A tryptophan on a β-strand stood out at the binding site of the target, a GIY-YIG domain-containing protein from Aeromicrobium sp. A1-2. The binder was a 119-residue nanobody. No experimental measurements were used; all structures and binding effects were computational predictions.

Target: MQVSKRIREWWVYVVELEPEASRRVSAKGVVYVGETSLLSELRFAKHMSGHKAARKVHQYGRHLRPDLAPKSAFLSRENSLKAERRTATRLRNQGYIVFGGQGIPFMVDSATLLASKLTRG

Starting binder: QVQLAETGGGLVQPGGARTLSCAASESISSFKSMGWYRQAPGKPRELVAEITSRGKTFYGDSLKGRFTISRDNAANTVNLQMNNLAPEDTALYYCNAFRFKGDGIWLYWGQGTQVTVSS

Co-folded model of the target and the binder:
């Protein structure tokens, strides 16, 4: 048995949205900026459904835009939340219409909660 | 539950080439995008390449030109062609996948395949 070291990573991600996600128009487009985590033993993470900002992603999401996001994960949630806000601000300054990106922790989804119980340490 | 399986890792000489493949337990068409990330010892995981279901690609800042991501719908894989490998490319390479399902956003990760470039 090779006991894996549990490593939590924090990711800032950007999702391209359909233009219909916003009543405003931008030549750059419409995006959602979010933050999530992954333990090394988990193979998935679910963003909290029903969150006001996440509703735009559910209805209008196209795909990830990793070119618009920080290229590396963070080992500190404090740093990832700051990066989420900075990413949102930078994209707004570049002309994107940005949803999310507030740098506030959301509730962990039910799949992540189950995995946390299985990996209680 | 979605499983992603990386293959193609191993030991490579400097200047060599290697193709990584990511197979999914479901059709890769069910994901809005899939990609490759890598993690060197003591460092956080970083973007290597991403490809959308419509074929648009994105690359990490310093890797463009040496690495090429592609989809193979017939084989149900997403592949990463790595050329001119160097010791700094030594890392654990992870496949990921992204989709909307039900009322949520889902991110999936494989367990990774090690690529080691010997000096």
């Amino acid at each position: 048995m090779q006991v894996s070291k549990r490593i939590r990573e924090w990711w800032v991600y950007v999702v391209e949205l359909e233009p219909e996600a916003s009543r405003r128009v931008s030549a750059k487009g419409v995006v959602y900026v979010g933050e999530t985590s992954l333990l090394s033993e988990l193979r998935f993470a679910k963003h909290m459904s029903g969150h006001k900002a996440a509703r735009k992603v559910h209805q209008y999401g196209r795909h990830l835009r990793p070119d618009l996001a920080p290229k590396s994960a963070f080992l500190s949630r404090e740093n990832s939340l700051k990066a989420e806000r900075r990413t949102a601000t930078r994209l707004r300054n570049q002309g994107y219409i940005v949803f999310g990106g507030q740098g506030i922790p959301f509730m962990v989804d039910s799949a992540t909660l189950l995995a946390s119980k299985l990996t209680r340490g | 539950q979605v499983q992603l399986a990386e293959t193609g890792g191993g030991l490579v000489q400097p200047g060599g080439a290697r193709t990584l493949s990511c197979a999914a337990s479901e059709s890769i068409s069910s994901f809005k995008s899939m990609g490759w990330y890598r993690q060197a010892p003591g460092k956080p995981r970083e973007l290597v390449a991403e490809i959308t279901s419509r074929g648009k690609t994105f690359y990490g800042d310093s890797l463009k030109g040496r690495f090429t991501i592609s989809r193979d719908n017939a084989a149900n894989t997403v592949n990463l062609q790595m050329n001119n490998l160097a010791p700094e490319d030594t890392a654990l390479y992870y496949c990921n996948a992204f989709r909307f399902k039900g009322d949520g956003i889902w991110l999936y990760w494989g367990q990774g395949t090690q690529v080691t470039v010997s000096s």

Numbering ran sequentially along each chain, without an antibody scheme. Initially, binder framework residues Y37, R45 and W109 lay against that tryptophan, target W11. CDR2 covered target H63 to D67, while CDR3 ran alongside the target strand containing A45 and H47. Each mutant was built on, and compared with, the template, meaning the best design so far. All replacements were in the binder.

## Mutant 1

G104S, I105L and L107Y altered CDR3. G104 had grazed target K46, H47 and S49. I105 had packed against target H47 and V57, and the backbones of I105 and L107 had hydrogen-bonded to target H47 and A45, respectively. The predicted outcome for binding was a large decline. No reliable pose emerged, perhaps because changing three nearby residues disturbed the backbone pairing.

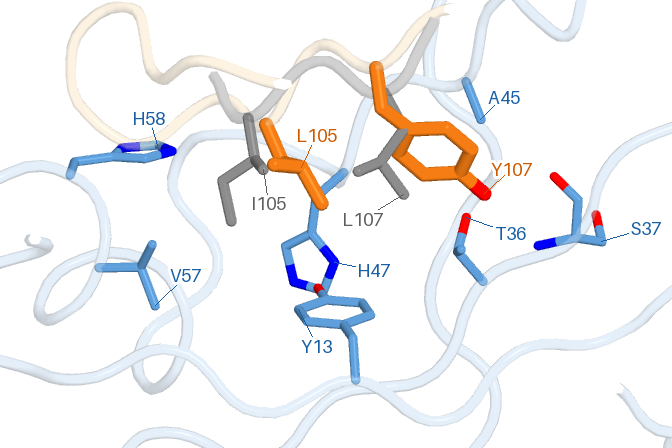
I105L and L107Y near target Y13, A45, H47 and V57, with old side chains gray, new ones orange and target residues blue. Throughout, dashed lines are the polar contacts of just the one model drawn; only those that persist from model to model count as bonds in the text.

## Mutant 2

F98Y, F100L and I105H replaced three hydrophobic CDR3 residues, which had touched target V15, H63 and L64; V57 and G61; and H47 and V57, respectively. The short version of the prediction: far worse binding. The model could not place the binder confidently. A hydroxyl and an imidazole may have been costly to bury against valine and leucine.

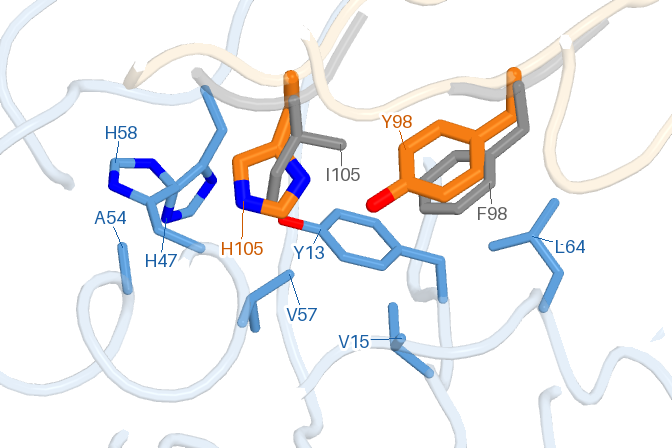
I105H and F98Y near target V15, H47, V57 and L64.

## Mutant 3

K32R in CDR1 accompanied F100I and D103Y. K32 had brushed target R62 and H63, F100 had covered V57 and G61, and D103 had hydrogen-bonded to S49. Here the replacements raised predicted binding, and this mutant became the template.

R32 hydrogen-bonded to the target backbone at G61 and R62 and packed against R62 and H63. I100 kept the old partners, while Y103 met target H51 and H58. Arginine's multiple hydrogen-bond donors and tyrosine's broad ring may have outweighed the losses: binder I105 let go of target H47, and binder W106 of target F44.

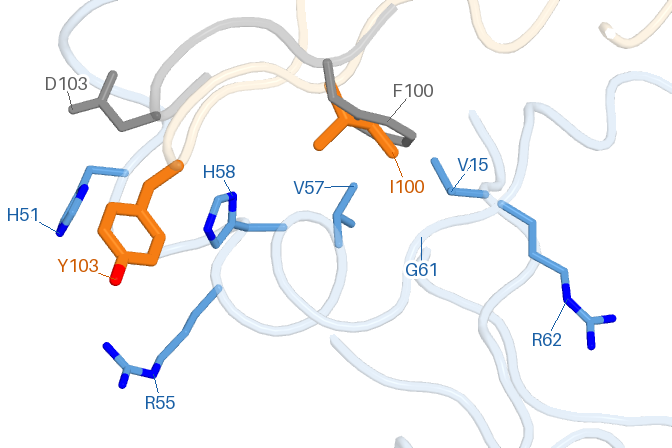
D103Y and F100I near target H51, V57, H58 and G61.

## Mutant 4

The next changes were F98N, Y103H and I105Y. F98 had rested on target V15, H63 and L64, Y103 on H51 and H58, and I105 on Y13, A54 and V57. The computed outcome was a steep decline, with no dependable pose. Asparagine may have covered the hydrophobic patch poorly, or tyrosine may have crowded isoleucine's space.

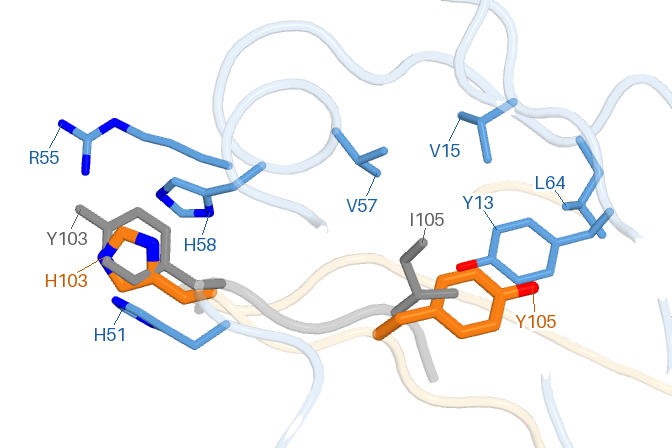
I105Y and Y103H near target Y13, H51, V57 and H58.

## Mutant 5

E50Y and Y59M in CDR2 joined Y103W. E50 had touched target P66, Y59 had lacked a lasting partner, and Y103 had lain against target H51 and H58. In short, binding was expected to be much worse.

The binder adopted a different pose. Y50 packed against target E41 and L64, M59 skimmed P66 and D67, and W103 found no consistent contact. The larger rings may not have fitted the earlier arrangement.

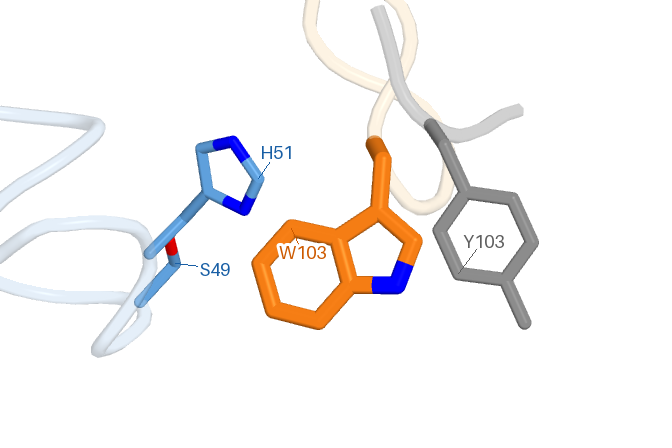
Y103W near target S49 and H51.

## Mutant 6

This mutant combined E50G, F58V and L107I. E50 had touched target P66, F58 had spanned H63, R65, P66 and D67, and L107 had grazed T36 and L64. Here modelled binding fell sharply, and the pose was uncertain. Shrinking both CDR2 side chains plausibly stripped away much of the cover on target P66.

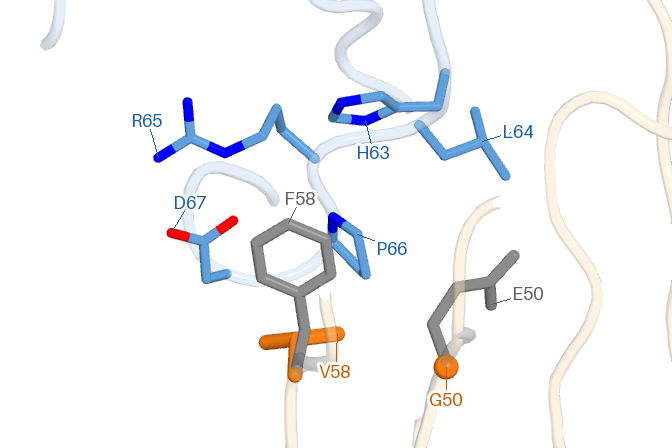
F58V and E50G near target H63, R65, P66 and D67.

## Mutant 7

S33A was paired with Y103L. S33, in CDR1, had lightly touched target H63 and L64, while Y103 had packed against H51 and H58. The predicted result was a large decline, without a credible pose. Both replacements removed a hydroxyl, and leucine also lacked a flat ring to lay against histidine; either loss could have mattered.

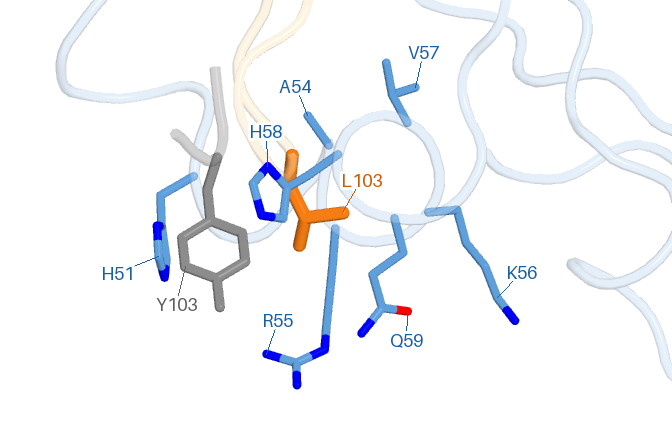
Y103L near target H51, R55 and H58.

## Mutant 8

K101R and G102S changed neighbors in CDR3. K101 had held no persistent target contact, and G102 had made a backbone hydrogen bond to target H58. The short version: binding was predicted to be better, and both replacements entered the template.

R101 and S102 each made a backbone hydrogen bond to target H58, and S102 also packed against it, although binder I105 lost target V57. A firmer hold on H58 probably helped, possibly with serine making the loop less flexible.

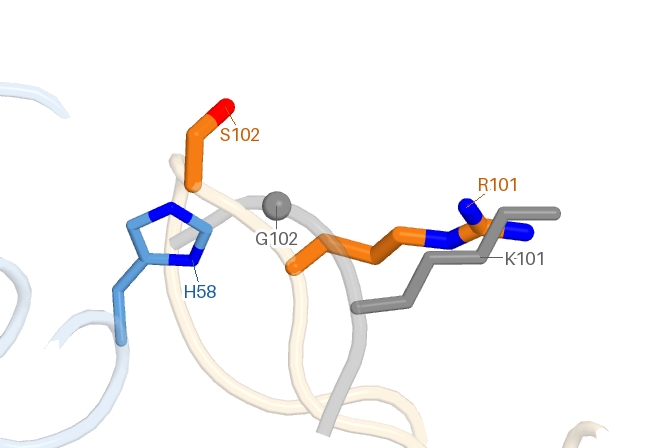
G102S and K101R near target H58.

## Mutant 9

F98T came with Y103D, which restored the starting aspartate. F98 had covered target V15, H63 and L64; Y103 had by now shifted to target S49, packing against it and pairing backbones. Here the pair greatly lowered predicted binding, and no convincing pose remained. Losing two aromatic surfaces together may have cost too much packing.

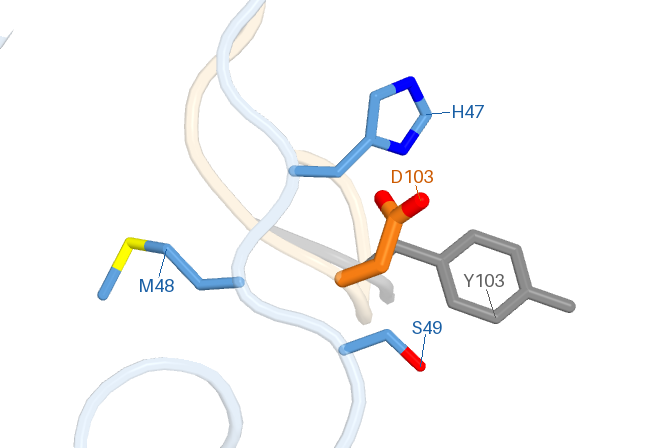
Y103D near target H47, M48 and S49.

## Mutant 10

The replacements were S102D and I105A. S102 had packed against target H58 and hydrogen-bonded to it through the backbone, while I105 had rested on target Y13. The computed outcome was a major decline, with the binder's placement unresolved. Alanine may have left a gap beside Y13, and aspartate may have been awkward to bury.

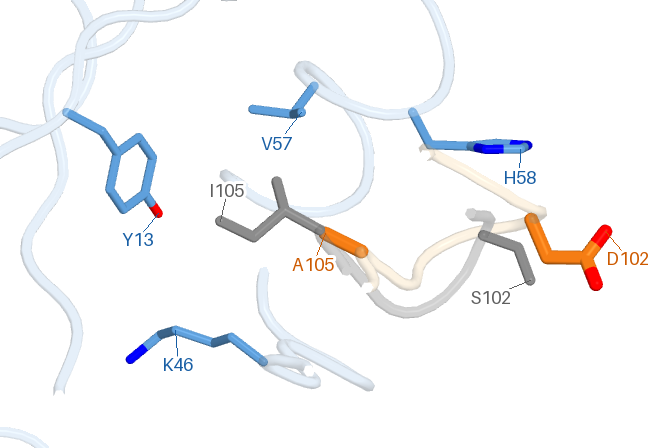
I105A and S102D near target Y13, V57 and H58.

## Mutant 11

E50N, Y103D and L107W were introduced together. E50 had contacted target P66, Y103 had packed and paired backbones with S49, and L107 had brushed F44 and A45. In brief, the prediction was far worse binding, with no trustworthy pose. Y103D had now appeared in two large declines, making it a suspect, though never in isolation.

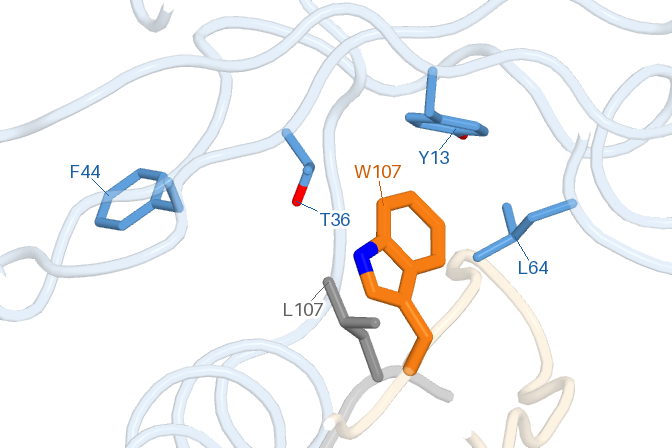
L107W near target Y13, T36 and F44.

## Mutant 12

This mutant carried S33V, S102H and W106Q. S33 had skimmed target H63 and L64, S102 had held H58, and W106 had grazed A45 and K46. Here expected binding dropped steeply, and the model settled on no reliable pose. Larger residues in place of the serines may have caused crowding, but the contacts did not identify a cause.

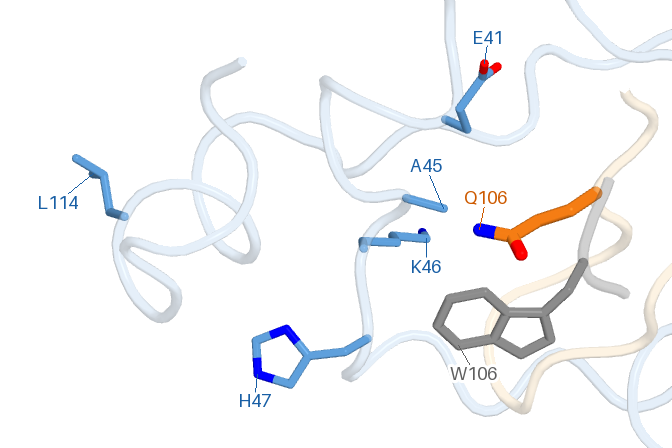
W106Q near target A45, K46 and H47.

## Mutant 13

I100S and Y108W changed CDR3 at two points. I100 had packed against target V57, H58 and G61, whereas Y108 had only brushed F44. The predicted outcome for binding was a decline.

S100 touched only target V57, and W108 had no lasting partner. Binder R32 traded its hydrogen bond to the target R62 backbone for one to H58 and packed against G61, while binder I105 regained target V57. These adjustments apparently did not offset the reduced packing at position 100.

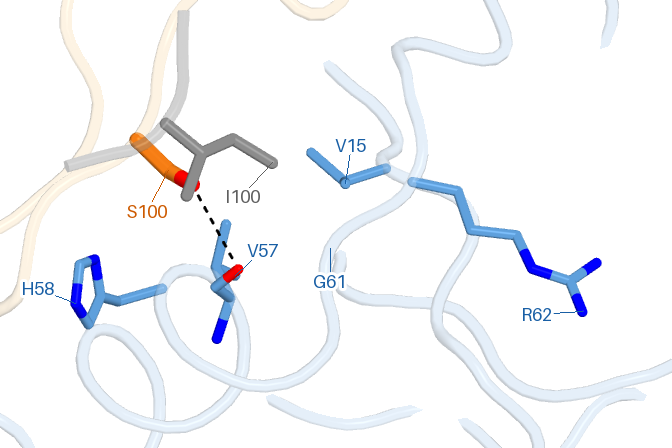
I100S near target V57, H58 and G61.

## Mutant 14

F98T, I100F and L107W rearranged the large side chains of CDR3. F98 had covered target V15, H63 and L64, I100 had touched V57, H58 and G61, and L107 had grazed F44 and A45. The short version: better predicted binding, making this the new template.

T98 kept only target L64, but the restored F100 reached V15 and H63 as well as V57 and G61. W107 packed against target Y13, T36 and H47 and paired backbones with A45. Binder S33 gained packing on target L64, and binder I105 on V57. Binder R32 lost its R62 hydrogen bond and H63 packing, and binder W109 left target W11.

F100 seemed to take over surface vacated at position 98, while tryptophan spread across several strand residues. F98T and L107W had each appeared in a large decline, so their effects probably depended on the accompanying replacements.

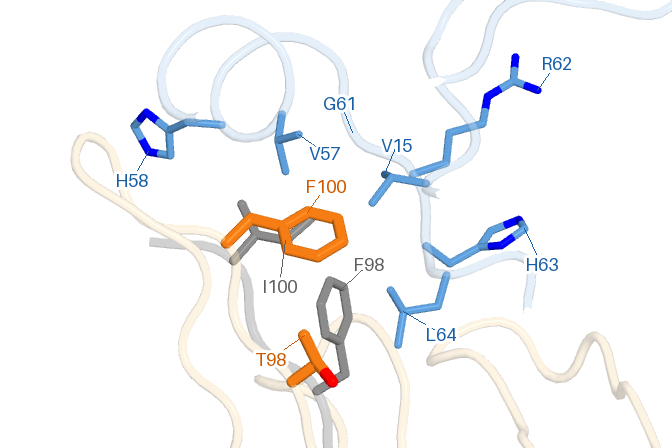
I100F and F98T near target V15, V57, H63 and L64.

## Mutant 15

S33I, E50S and Y103H touched all three CDRs. S33 had packed against target L64 and hydrogen-bonded to its backbone, E50 had contacted L64 and P66, and Y103 had moved onto M48. Here computed binding fell a long way, leaving the pose in doubt. Isoleucine had no hydroxyl to offer the target backbone, and serine probably lacked glutamate's reach.

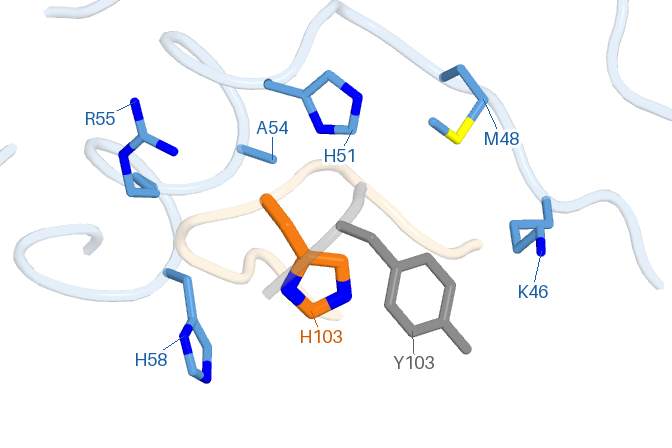
Y103H near target M48, H51 and H58.

## Mutant 16

Y103R and G104R placed two arginines in CDR3. Y103 had lain against target M48, and G104 had skimmed H47 and A54. The modelled outcome was a large decline, with no secure pose. The loop may have needed glycine's small size or flexibility, and the nearby target K46 may have repelled the added charge.

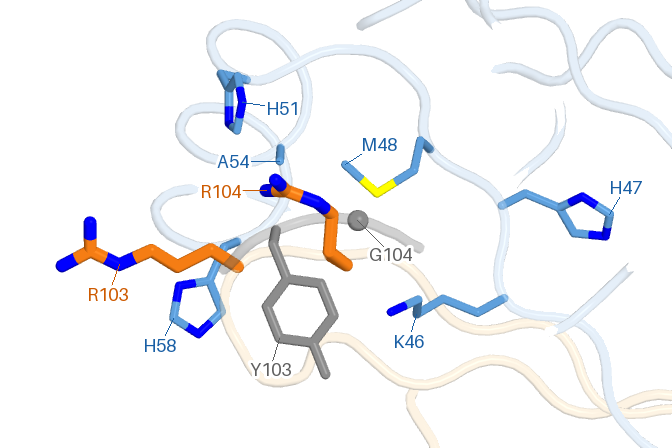
Y103R and G104R near target K46, H47, M48 and A54.

## Mutant 17

K56H in CDR2 joined F100M and Y103W. K56 had sat near the like-charged target R65, F100 had covered V15, V57, G61 and H63, and Y103 had touched M48. In short, binding was predicted to be much worse, and no firm pose emerged. Any relief of charge repulsion was apparently outweighed, perhaps by losing phenylalanine's broad packing.

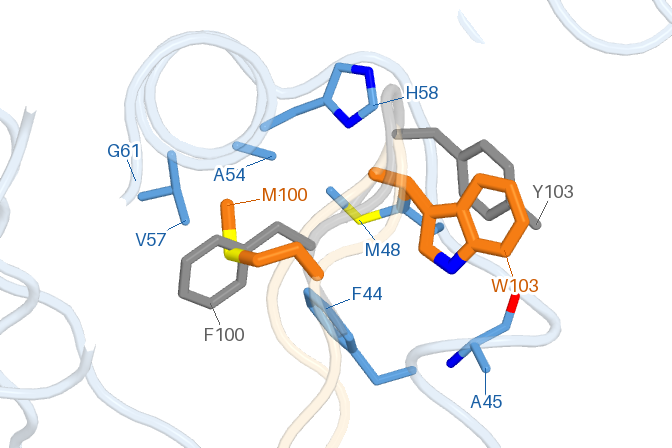
F100M and Y103W near target M48, V57 and G61.

## Mutant 18

F100P, Y103D and W106G replaced three CDR3 aromatics. F100 had packed against target V15, V57, G61 and H63, Y103 against M48, and W106 against K46. Here predicted binding fell heavily, without a believable pose. Much contact surface was removed, and proline and glycine may also have reshaped the loop.

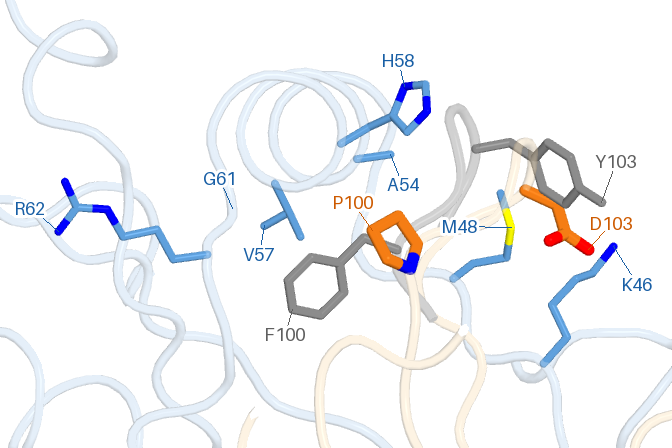
F100P and Y103D near target M48, V57 and G61.

## Mutant 19

S33G, F58G and G104E were combined. S33 had hydrogen-bonded to the target L64 backbone, F58 had spanned H63, R65, P66 and D67, and G104 had brushed H47 and A54. The expected outcome was a large decline, and the binder could not be placed reliably. The glycines probably left target H63 to D67 poorly held, while glutamate may have strained CDR3.

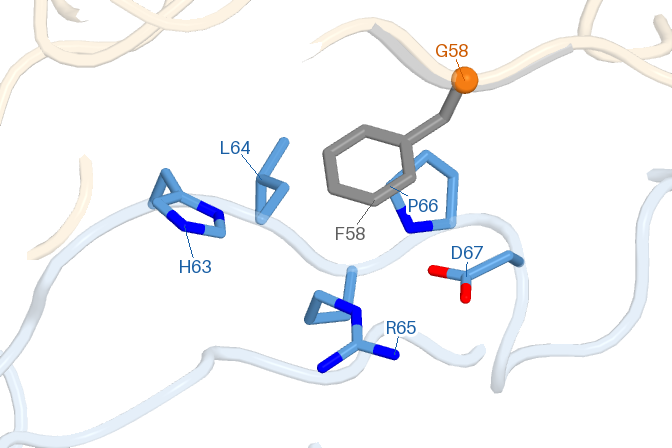
F58G near target H63, R65, P66 and D67.

## What the predictions favored

Mutant 14 was the best design overall, with far better predicted binding than the start and a moderately confident interface. It differed by K32R, F98T, K101R, G102S, D103Y and L107W.

Final binder: QVQLAETGGGLVQPGGARTLSCAASESISSFRSMGWYRQAPGKPRELVAEITSRGKTFYGDSLKGRFTISRDNAANTVNLQMNNLAPEDTALYYCNATRFRSYGIWWYWGQGTQVTVSS

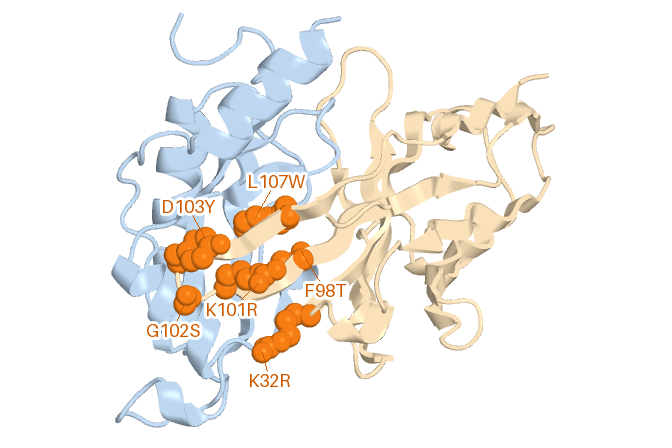
The whole final complex, with the target pale blue, the binder pale orange and side chains differing from the start as orange spheres.

No replacement was tested alone, so these preferences were inferred from combinations. In CDR3, the predictions favored aromatic F100 over target V15, V57, G61 and H63, with small T98 beside it. Aliphatic I105 and broad W107 covered target Y13 and paired backbones with H47 and A45. Small S102 suited target H58, and tyrosine was preferred at 103 despite its shifting partners.

Around target G61 to D67, the favored binder offered hydrogen-bonding R32 and S33, long E50 and aromatic F58. Its untested framework held target W11 through Y37 and R45, with salt bridges from binder R45 to target E9 and binder D61 to target K71.

The predictions argued against polar or shortened replacements that gave up packing at position 100, and against shrinking F58 or W106. Every replacement of S33, E50, Y103, G104 or I105 came with a large predicted decline, so the favored designs kept them.